# Shaping a nanobody against phosphoglycolate phosphatase

The nanobody covers a mostly helical surface of phosphoglycolate phosphatase from a Rhodospirillaceae bacterium. Alanines, a leucine and tyrosines lie among charged and polar side chains, with a loop and a strand along one edge.

Target sequence: MIWITWTILVGNNLKRPPAVLFDWDDTLIDNWESIHSALNKTLTAMGHETWPIERTRKQVRQSMRNSFPQLFGDKWETAADIFYDHIKADHLQTLKRLPHAREILVTLNDFGLPVGIVSNKTGYLLRAEVAYLGWDNFFTAIVGAGDAAQDKPEPDPIYLCLNGSGIDSNESGWPHVWFVGDAPSDLECANKAGVTSVLLCKKPYPVEEFGDLEPKIHVENLKSLESLFMNLKQTLLN

Starting nanobody: EVQLVESGGGLVQAGGSLRLSCVASGITIDNGPHAWYRQPPGNERDWVATIDGKHTVYADSVKGRFTVSRDNAKNTLYLQMNSLEPEDTATYYCWDFQNQIWGQGTLVTVSS

Here is the predicted structure of the unmutated complex.
Amino acid sequence: MIWITWTILVGNNLKRPPAVLFDWDDTLIDNWESIHSALNKTLTAMGHETWPIERTRKQVRQSMRNSFPQLFGDKWETAADIFYDHIKADHLQTLKRLPHAREILVTLNDFGLPVGIVSNKTGYLLRAEVAYLGWDNFFTAIVGAGDAAQDKPEPDPIYLCLNGSGIDSNESGWPHVWFVGDAPSDLECANKAGVTSVLLCKKPYPVEEFGDLEPKIHVENLKSLESLFMNLKQTLLN
Amino acid sequence: EVQLVESGGGLVQAGGSLRLSCVASGITIDNGPHAWYRQPPGNERDWVATIDGKHTVYADSVKGRFTVSRDNAKNTLYLQMNSLEPEDTATYYCWDFQNQIWGQGTLVTVSS
């Protein structure tokens, strides 16, 4: 199911974007099993109580450099080292593609569209996961936590993807780029960067979770996003 | 202008070792992300290892046998391959994430 804001439907002819940027976790792939396992091993090693998976999914929304100081205080860097040792060992083995993830990437690649990743996953882990899947050729930019000066929700990682892309930063270029994500930090990041926010979420717009962050485009899943893309008029980017 | 050139491939007996090199020209290899891939005859290209700053990540099939490294003074990436098996027979490629280029490959043949 596709929900598009009234501004896009009424005030503008929606056209195919000149580029598409994706979040990684909960957008193209699912790897909460390895994240949850690594976090609980870290909590145990640091003398804390372990978490159920539902708490992990709710509270692990920021990059590690932004979240671990609150959790572990002065010893957060020790905790980070423990977490990295565990996640690095297992993250490829538990990596799962979300439904239709490869298919939409093939479609965008067949159209010659620049595609990038903007993720709060640490950059070297992100690139190893992309390489493991054999998806390198789909992406013109792969930006994770620590690659840009700041992480989501700051716009820096989007700027890093788009600088040098050949897409003008003016009103004819970047505002039409899609950033596809599932979390409030993705919408905030897109808004700050001045690109089109695309929410990937099965529910109607969840006001209690997203507050006044209104996406420009809301789709239920990647198959619906591909259908929207295929039904739009081609943007002249060649 | 930017090129990656692999070398060091050849014929080796099972249990043997080879060291592959990937020399960059037109850019300086830095601490940026690079990867090694291989393409077995008649098959798709498979990921082997990634080096990214000080971090290395390996495919399960090569862990403990292969080591990726770089020498910035020589502008070169290396893949040290030990305890080679016939299943390691492939054309080996290096990949530069930043410039998005592949090398032309070097053939490794492991005989029984």

Numbering runs sequentially along each chain and follows no antibody scheme. Every structure and outcome here is a computed prediction, not a laboratory measurement. Each trial mutates the best nanobody so far, which we call the baseline.

## CDR3 and CDR1

How does W95→K affect the thermodynamic favourability of binding? It is predicted to fall sharply. The starting tryptophan, in CDR3, lies against the target's D136 and hydrogen-bonds to it. With lysine, the nanobody cannot be placed reliably, although a positive charge seems a natural partner for aspartate. Perhaps this baseline depends on the broad ring for support.

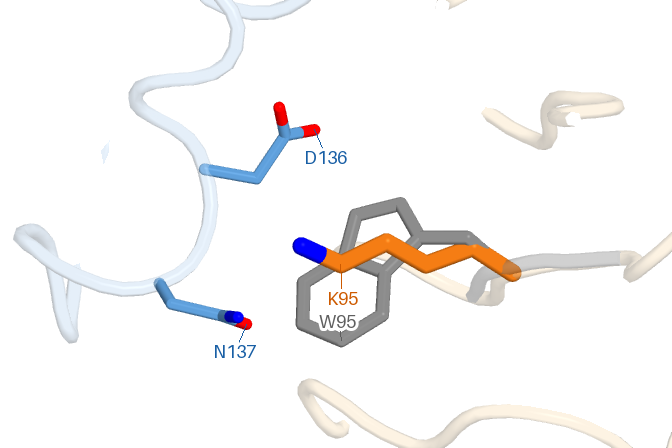
W95→K laid onto the earlier pose near target D136 and N137, with the old side chain gray, the new one orange and target residues blue. These views use one predicted model apiece and draw its polar contacts as dashes; only those that persist from model to model count as bonds in the text.

Would F97→H with Q100→S be a step backward? Yes, predicted binding worsens greatly. In CDR3, F97 rests on the target's R127 and I142, while Q100 touches target T140 and hydrogen-bonds to the backbone of F139. The variant has no dependable pose. A more polar ring or a shorter reach could be responsible, and we cannot separate them.

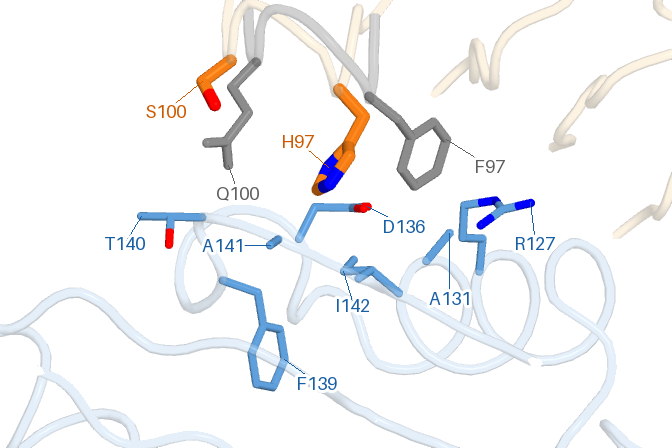
F97→H and Q100→S beside target R127, F139, T140 and I142.

Compared with the baseline, does P33→D with W95→V improve binding? No, modelled binding declines steeply. P33 in CDR1 sits against the target's R127, so an aspartate might seem well placed. But the proline ring goes, valine cannot make the tryptophan's hydrogen bond to target D136, and no convincing complex emerges. Either loss may matter.

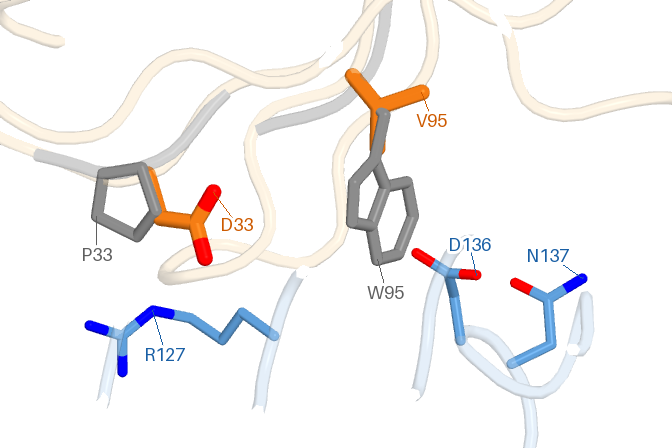
P33→D and W95→V laid onto the earlier pose, with target R127, D136 and N137.

Where does F97→W land relative to the baseline? Far below it in predicted binding. Phenylalanine fits against the target's R127 and I142, whereas tryptophan leaves the nanobody's position uncertain. Both are aromatic, so the likely difficulty is accommodating the larger double ring. The starting design remains our baseline.

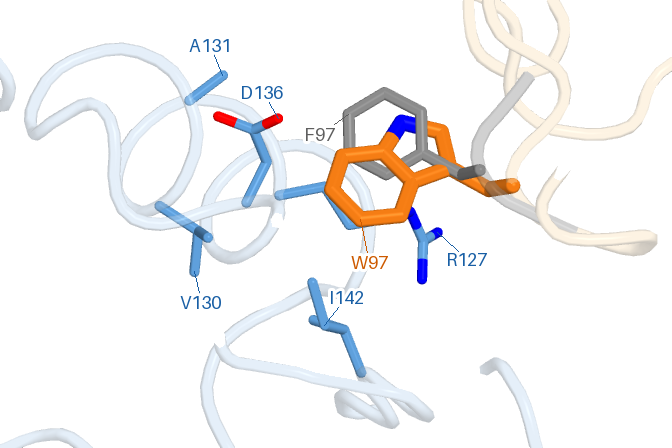
F97→W among target R127, V130, A131, D136 and I142.

## CDR2 and the helical face

What do T50→I and V57→S together do to the favourability of binding? It goes up in the prediction, and both mutations enter the baseline. In CDR2, T50 only grazes the target's A128 and A131, while isoleucine settles against R127 and A128. Meanwhile, serine at binder position 57 gives up most of valine's contact with target A128.

A larger nonpolar side chain at 50 plausibly suits the alanine and the hydrocarbon stem of the arginine. Because the mutations arrive together, though, neither can claim the gain alone.

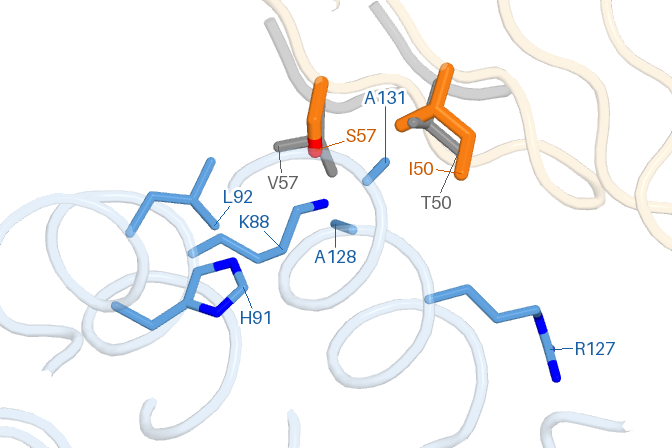
T50→I and V57→S facing target L92, R127, A128 and A131.

Is I50→L with D52→S a setback? Yes, a large one for predicted binding. D52 in CDR2 lies against the target's Y124 and forms a salt bridge with R127, which the binder's I50 also touches. Serine removes the charge, leucine moves the side chain's branch point, and no reliable pose remains. Both may disturb the fit around that arginine.

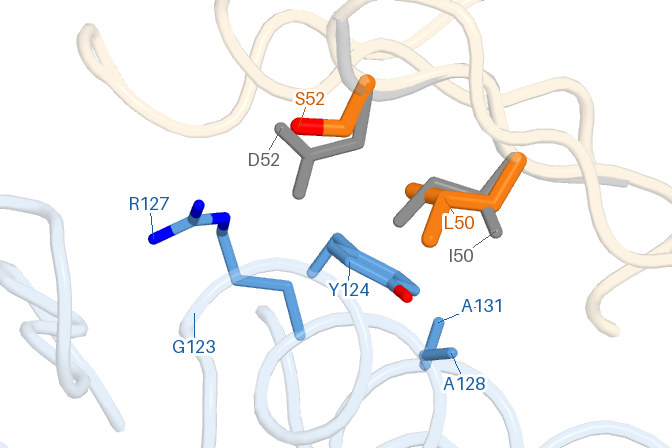
I50→L and D52→S laid onto the earlier pose near target Y124, R127 and A128.

## The base of CDR3

Does W95→K improve binding over the present baseline, with its I50 and S57? Yes, predicted binding improves, and K95 is carried forward. Lysine replaces the tryptophan's packing and hydrogen bond at target D136 with a salt bridge, and adds a hydrogen bond to target N137. The binder's Q100 loses its contact with target T140.

This same mutation fares very badly in the starting design. Presumably the altered CDR2 steadies the complex enough for the charge pair to pay off.

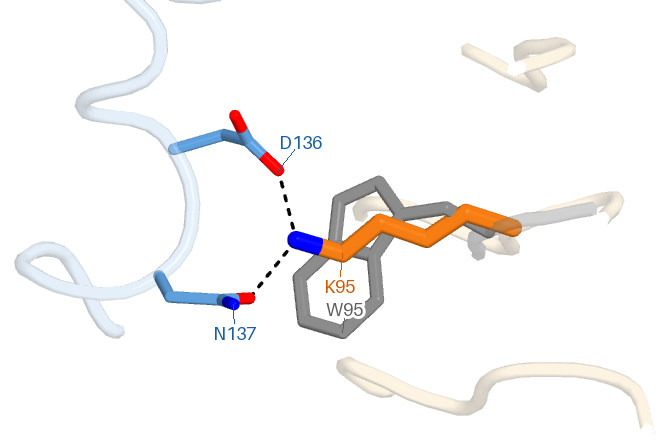
W95→K beside target D136 and N137.

## Around the target's R127

Where does D52→E with H55→I leave us? Far below the baseline in computed binding. Glutamate keeps the salt bridge to target R127 and the contacts with Y124 and R127. Isoleucine, also in CDR2, touches target Y124 as histidine does, and adds K88. The binder's K95 even gains packing against target D136. These contacts do not explain the drop.

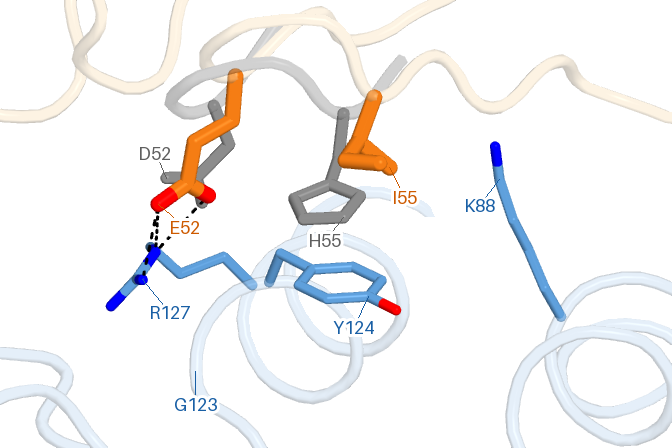
D52→E and H55→I with target K88, G123, Y124 and R127.

How does the favourability of binding respond to D52→G with S57→A? It is predicted to drop steeply, and the nanobody adopts a different pose. Glycine merely brushes the target's A89 and L92, with the aspartate's hold on Y124 and R127 gone. Binder position 57 moves from skimming target A128 to resting on Y132. Losing the salt bridge may free CDR2 to shift.

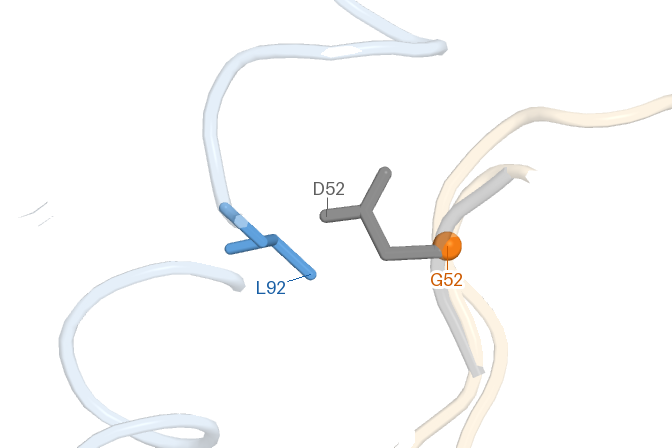
D52→G near target L92, with the old binder laid onto the new pose.

Would I50→T with F97→L set the binder back? Yes, modelled binding is much worse. In the baseline, I50 meets target R127 and A128, and F97 now meets target A131, D136 and I142. The variant finds no trustworthy placement. Both mutations shrink a nonpolar side chain, which probably leaves this surface less well covered.

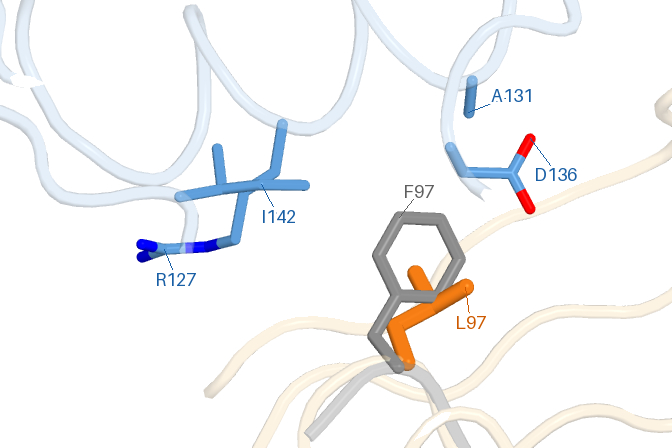
F97→L laid onto the earlier pose among target R127, A131, D136 and I142.

Does the version with I50→L and D52→E bind better than the baseline? No, it is expected to bind far less well. Leucine still touches target R127 and A128. Glutamate keeps target Y124 and the salt bridge but no longer packs against R127, and the binder's Q100 loses its bond to the target's F139 backbone. Exact length and branching seem to matter even when charge and hydrophobicity are preserved.

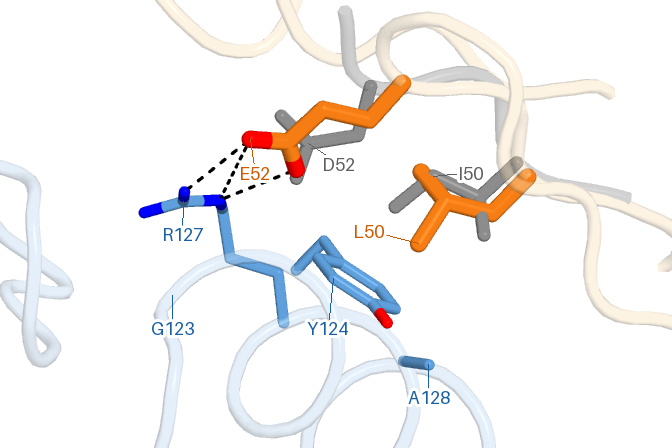
I50→L and D52→E against target G123, Y124, R127 and A128.

Where does D52→G with F97→Y stand against the baseline? Far beneath it in predicted binding, with no pose we can rely on. Glycine cannot pair with target R127, and tyrosine adds a hydroxyl to the ring that meets target A131, D136 and I142. This trial cannot apportion the loss.

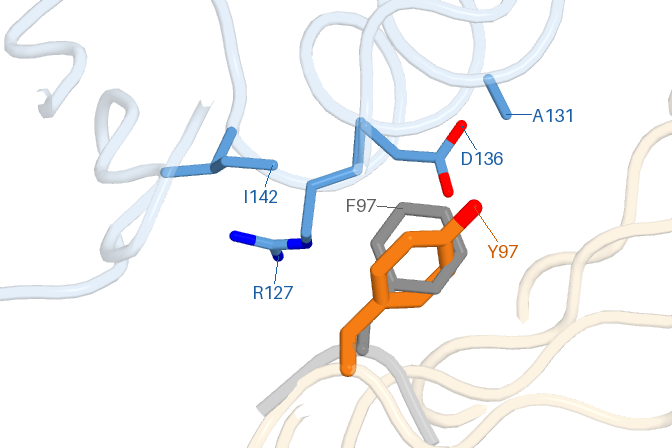
F97→Y laid onto the earlier pose, with target R127, A131, D136 and I142.

## CDR3 and the edge of the site

What happens to the favourability of binding with I50→T and Q100→N? The prediction has it falling a long way, in a different pose. Threonine trades isoleucine's packing on target R127 and A128 for contact with Y124 and a hydrogen bond to R127. Where glutamine bonds to the target backbone at D136 and F139, asparagine bonds to it at L160 and N163, also leaning on L160. The new bonds apparently cannot make up for the old fit.

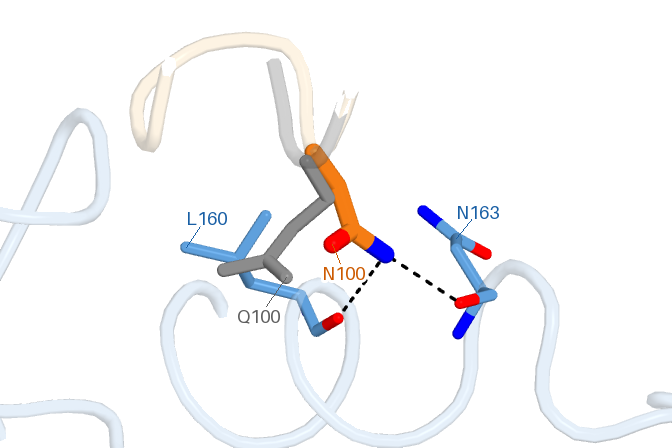
Q100→N near target L160 and N163, with the old binder laid onto the new pose.

Is F97→Y alone a step backward? Yes, predicted binding worsens. Tyrosine stays against target D136 and I142 and hydrogen-bonds to D136, but leaves A131. Elsewhere, binder D60 gains a hydrogen bond to target Y132, while binder K95 and Q100 lose theirs to target N137 and F139, respectively. Making room for the hydroxyl may upset neighbouring polar contacts, and the baseline keeps F97.

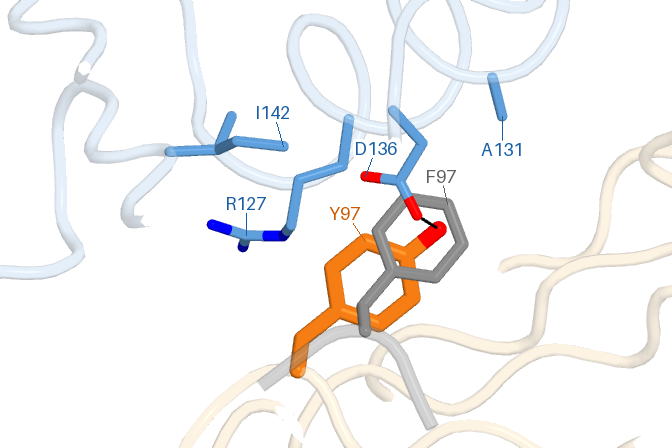
F97→Y beside target R127, A131, D136 and I142.

Do N99→R and Q100→R improve on the baseline? Yes, computed binding improves, and both are kept. Position 99 in CDR3 has no lasting target contact before or after. R100 lies against target T140, giving up glutamine's bonds to the backbone of D136 and F139, and the binder's framework D60 gains a hydrogen bond to target Y132.

Added positive charge may suit the neighbourhood of the target's acidic D136, but neither arginine shows a salt bridge. The contacts leave the gain largely unexplained.

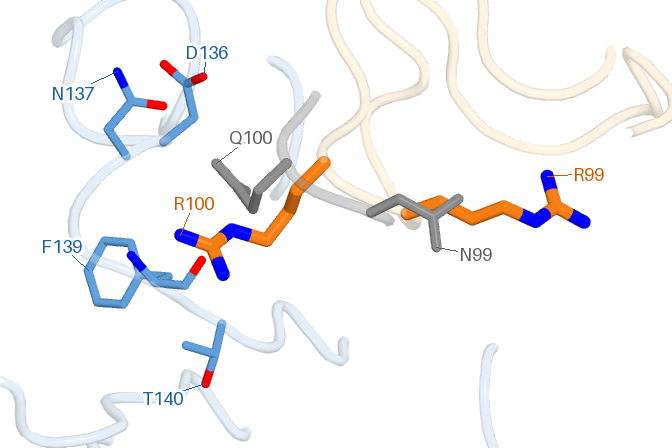
N99→R and Q100→R near target D136, N137, F139 and T140.

## The whole interface

The best design carries T50→I, V57→S, W95→K, N99→R and Q100→R. It is predicted to bind far better than the start, with a confidently modelled interface.

Final nanobody: EVQLVESGGGLVQAGGSLRLSCVASGITIDNGPHAWYRQPPGNERDWVAIIDGKHTSYADSVKGRFTVSRDNAKNTLYLQMNSLEPEDTATYYCKDFQRRIWGQGTLVTVSS

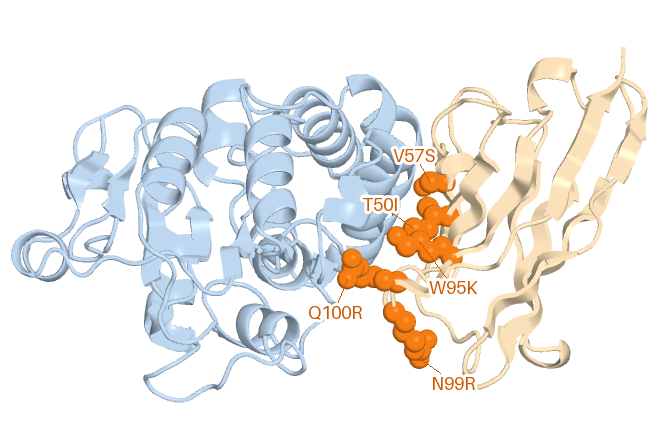
The final complex, with the target pale blue, the binder pale orange and side chains that differ from the start as orange spheres.

So what does this target want from a binder? The predictions favor closely fitted nonpolar side chains: isoleucine at 50 against target R127 and A128, introduced along with serine at 57, and phenylalanine at 97 against target R127, A131, D136 and I142. They favor complementary charges too, with aspartate at 52 for target R127 and, once I50 and S57 are present, lysine at 95 for target D136. Arginines at 99 and 100 help as a pair. The framework's Y37 and W47 also cover the site, though no trial tests them.

The predictions discourage replacing the binder's F97, even with another aromatic. Every variant that changes its D52 or I50 also loses heavily, though always alongside a second mutation, so seemingly conservative swaps there are best avoided too.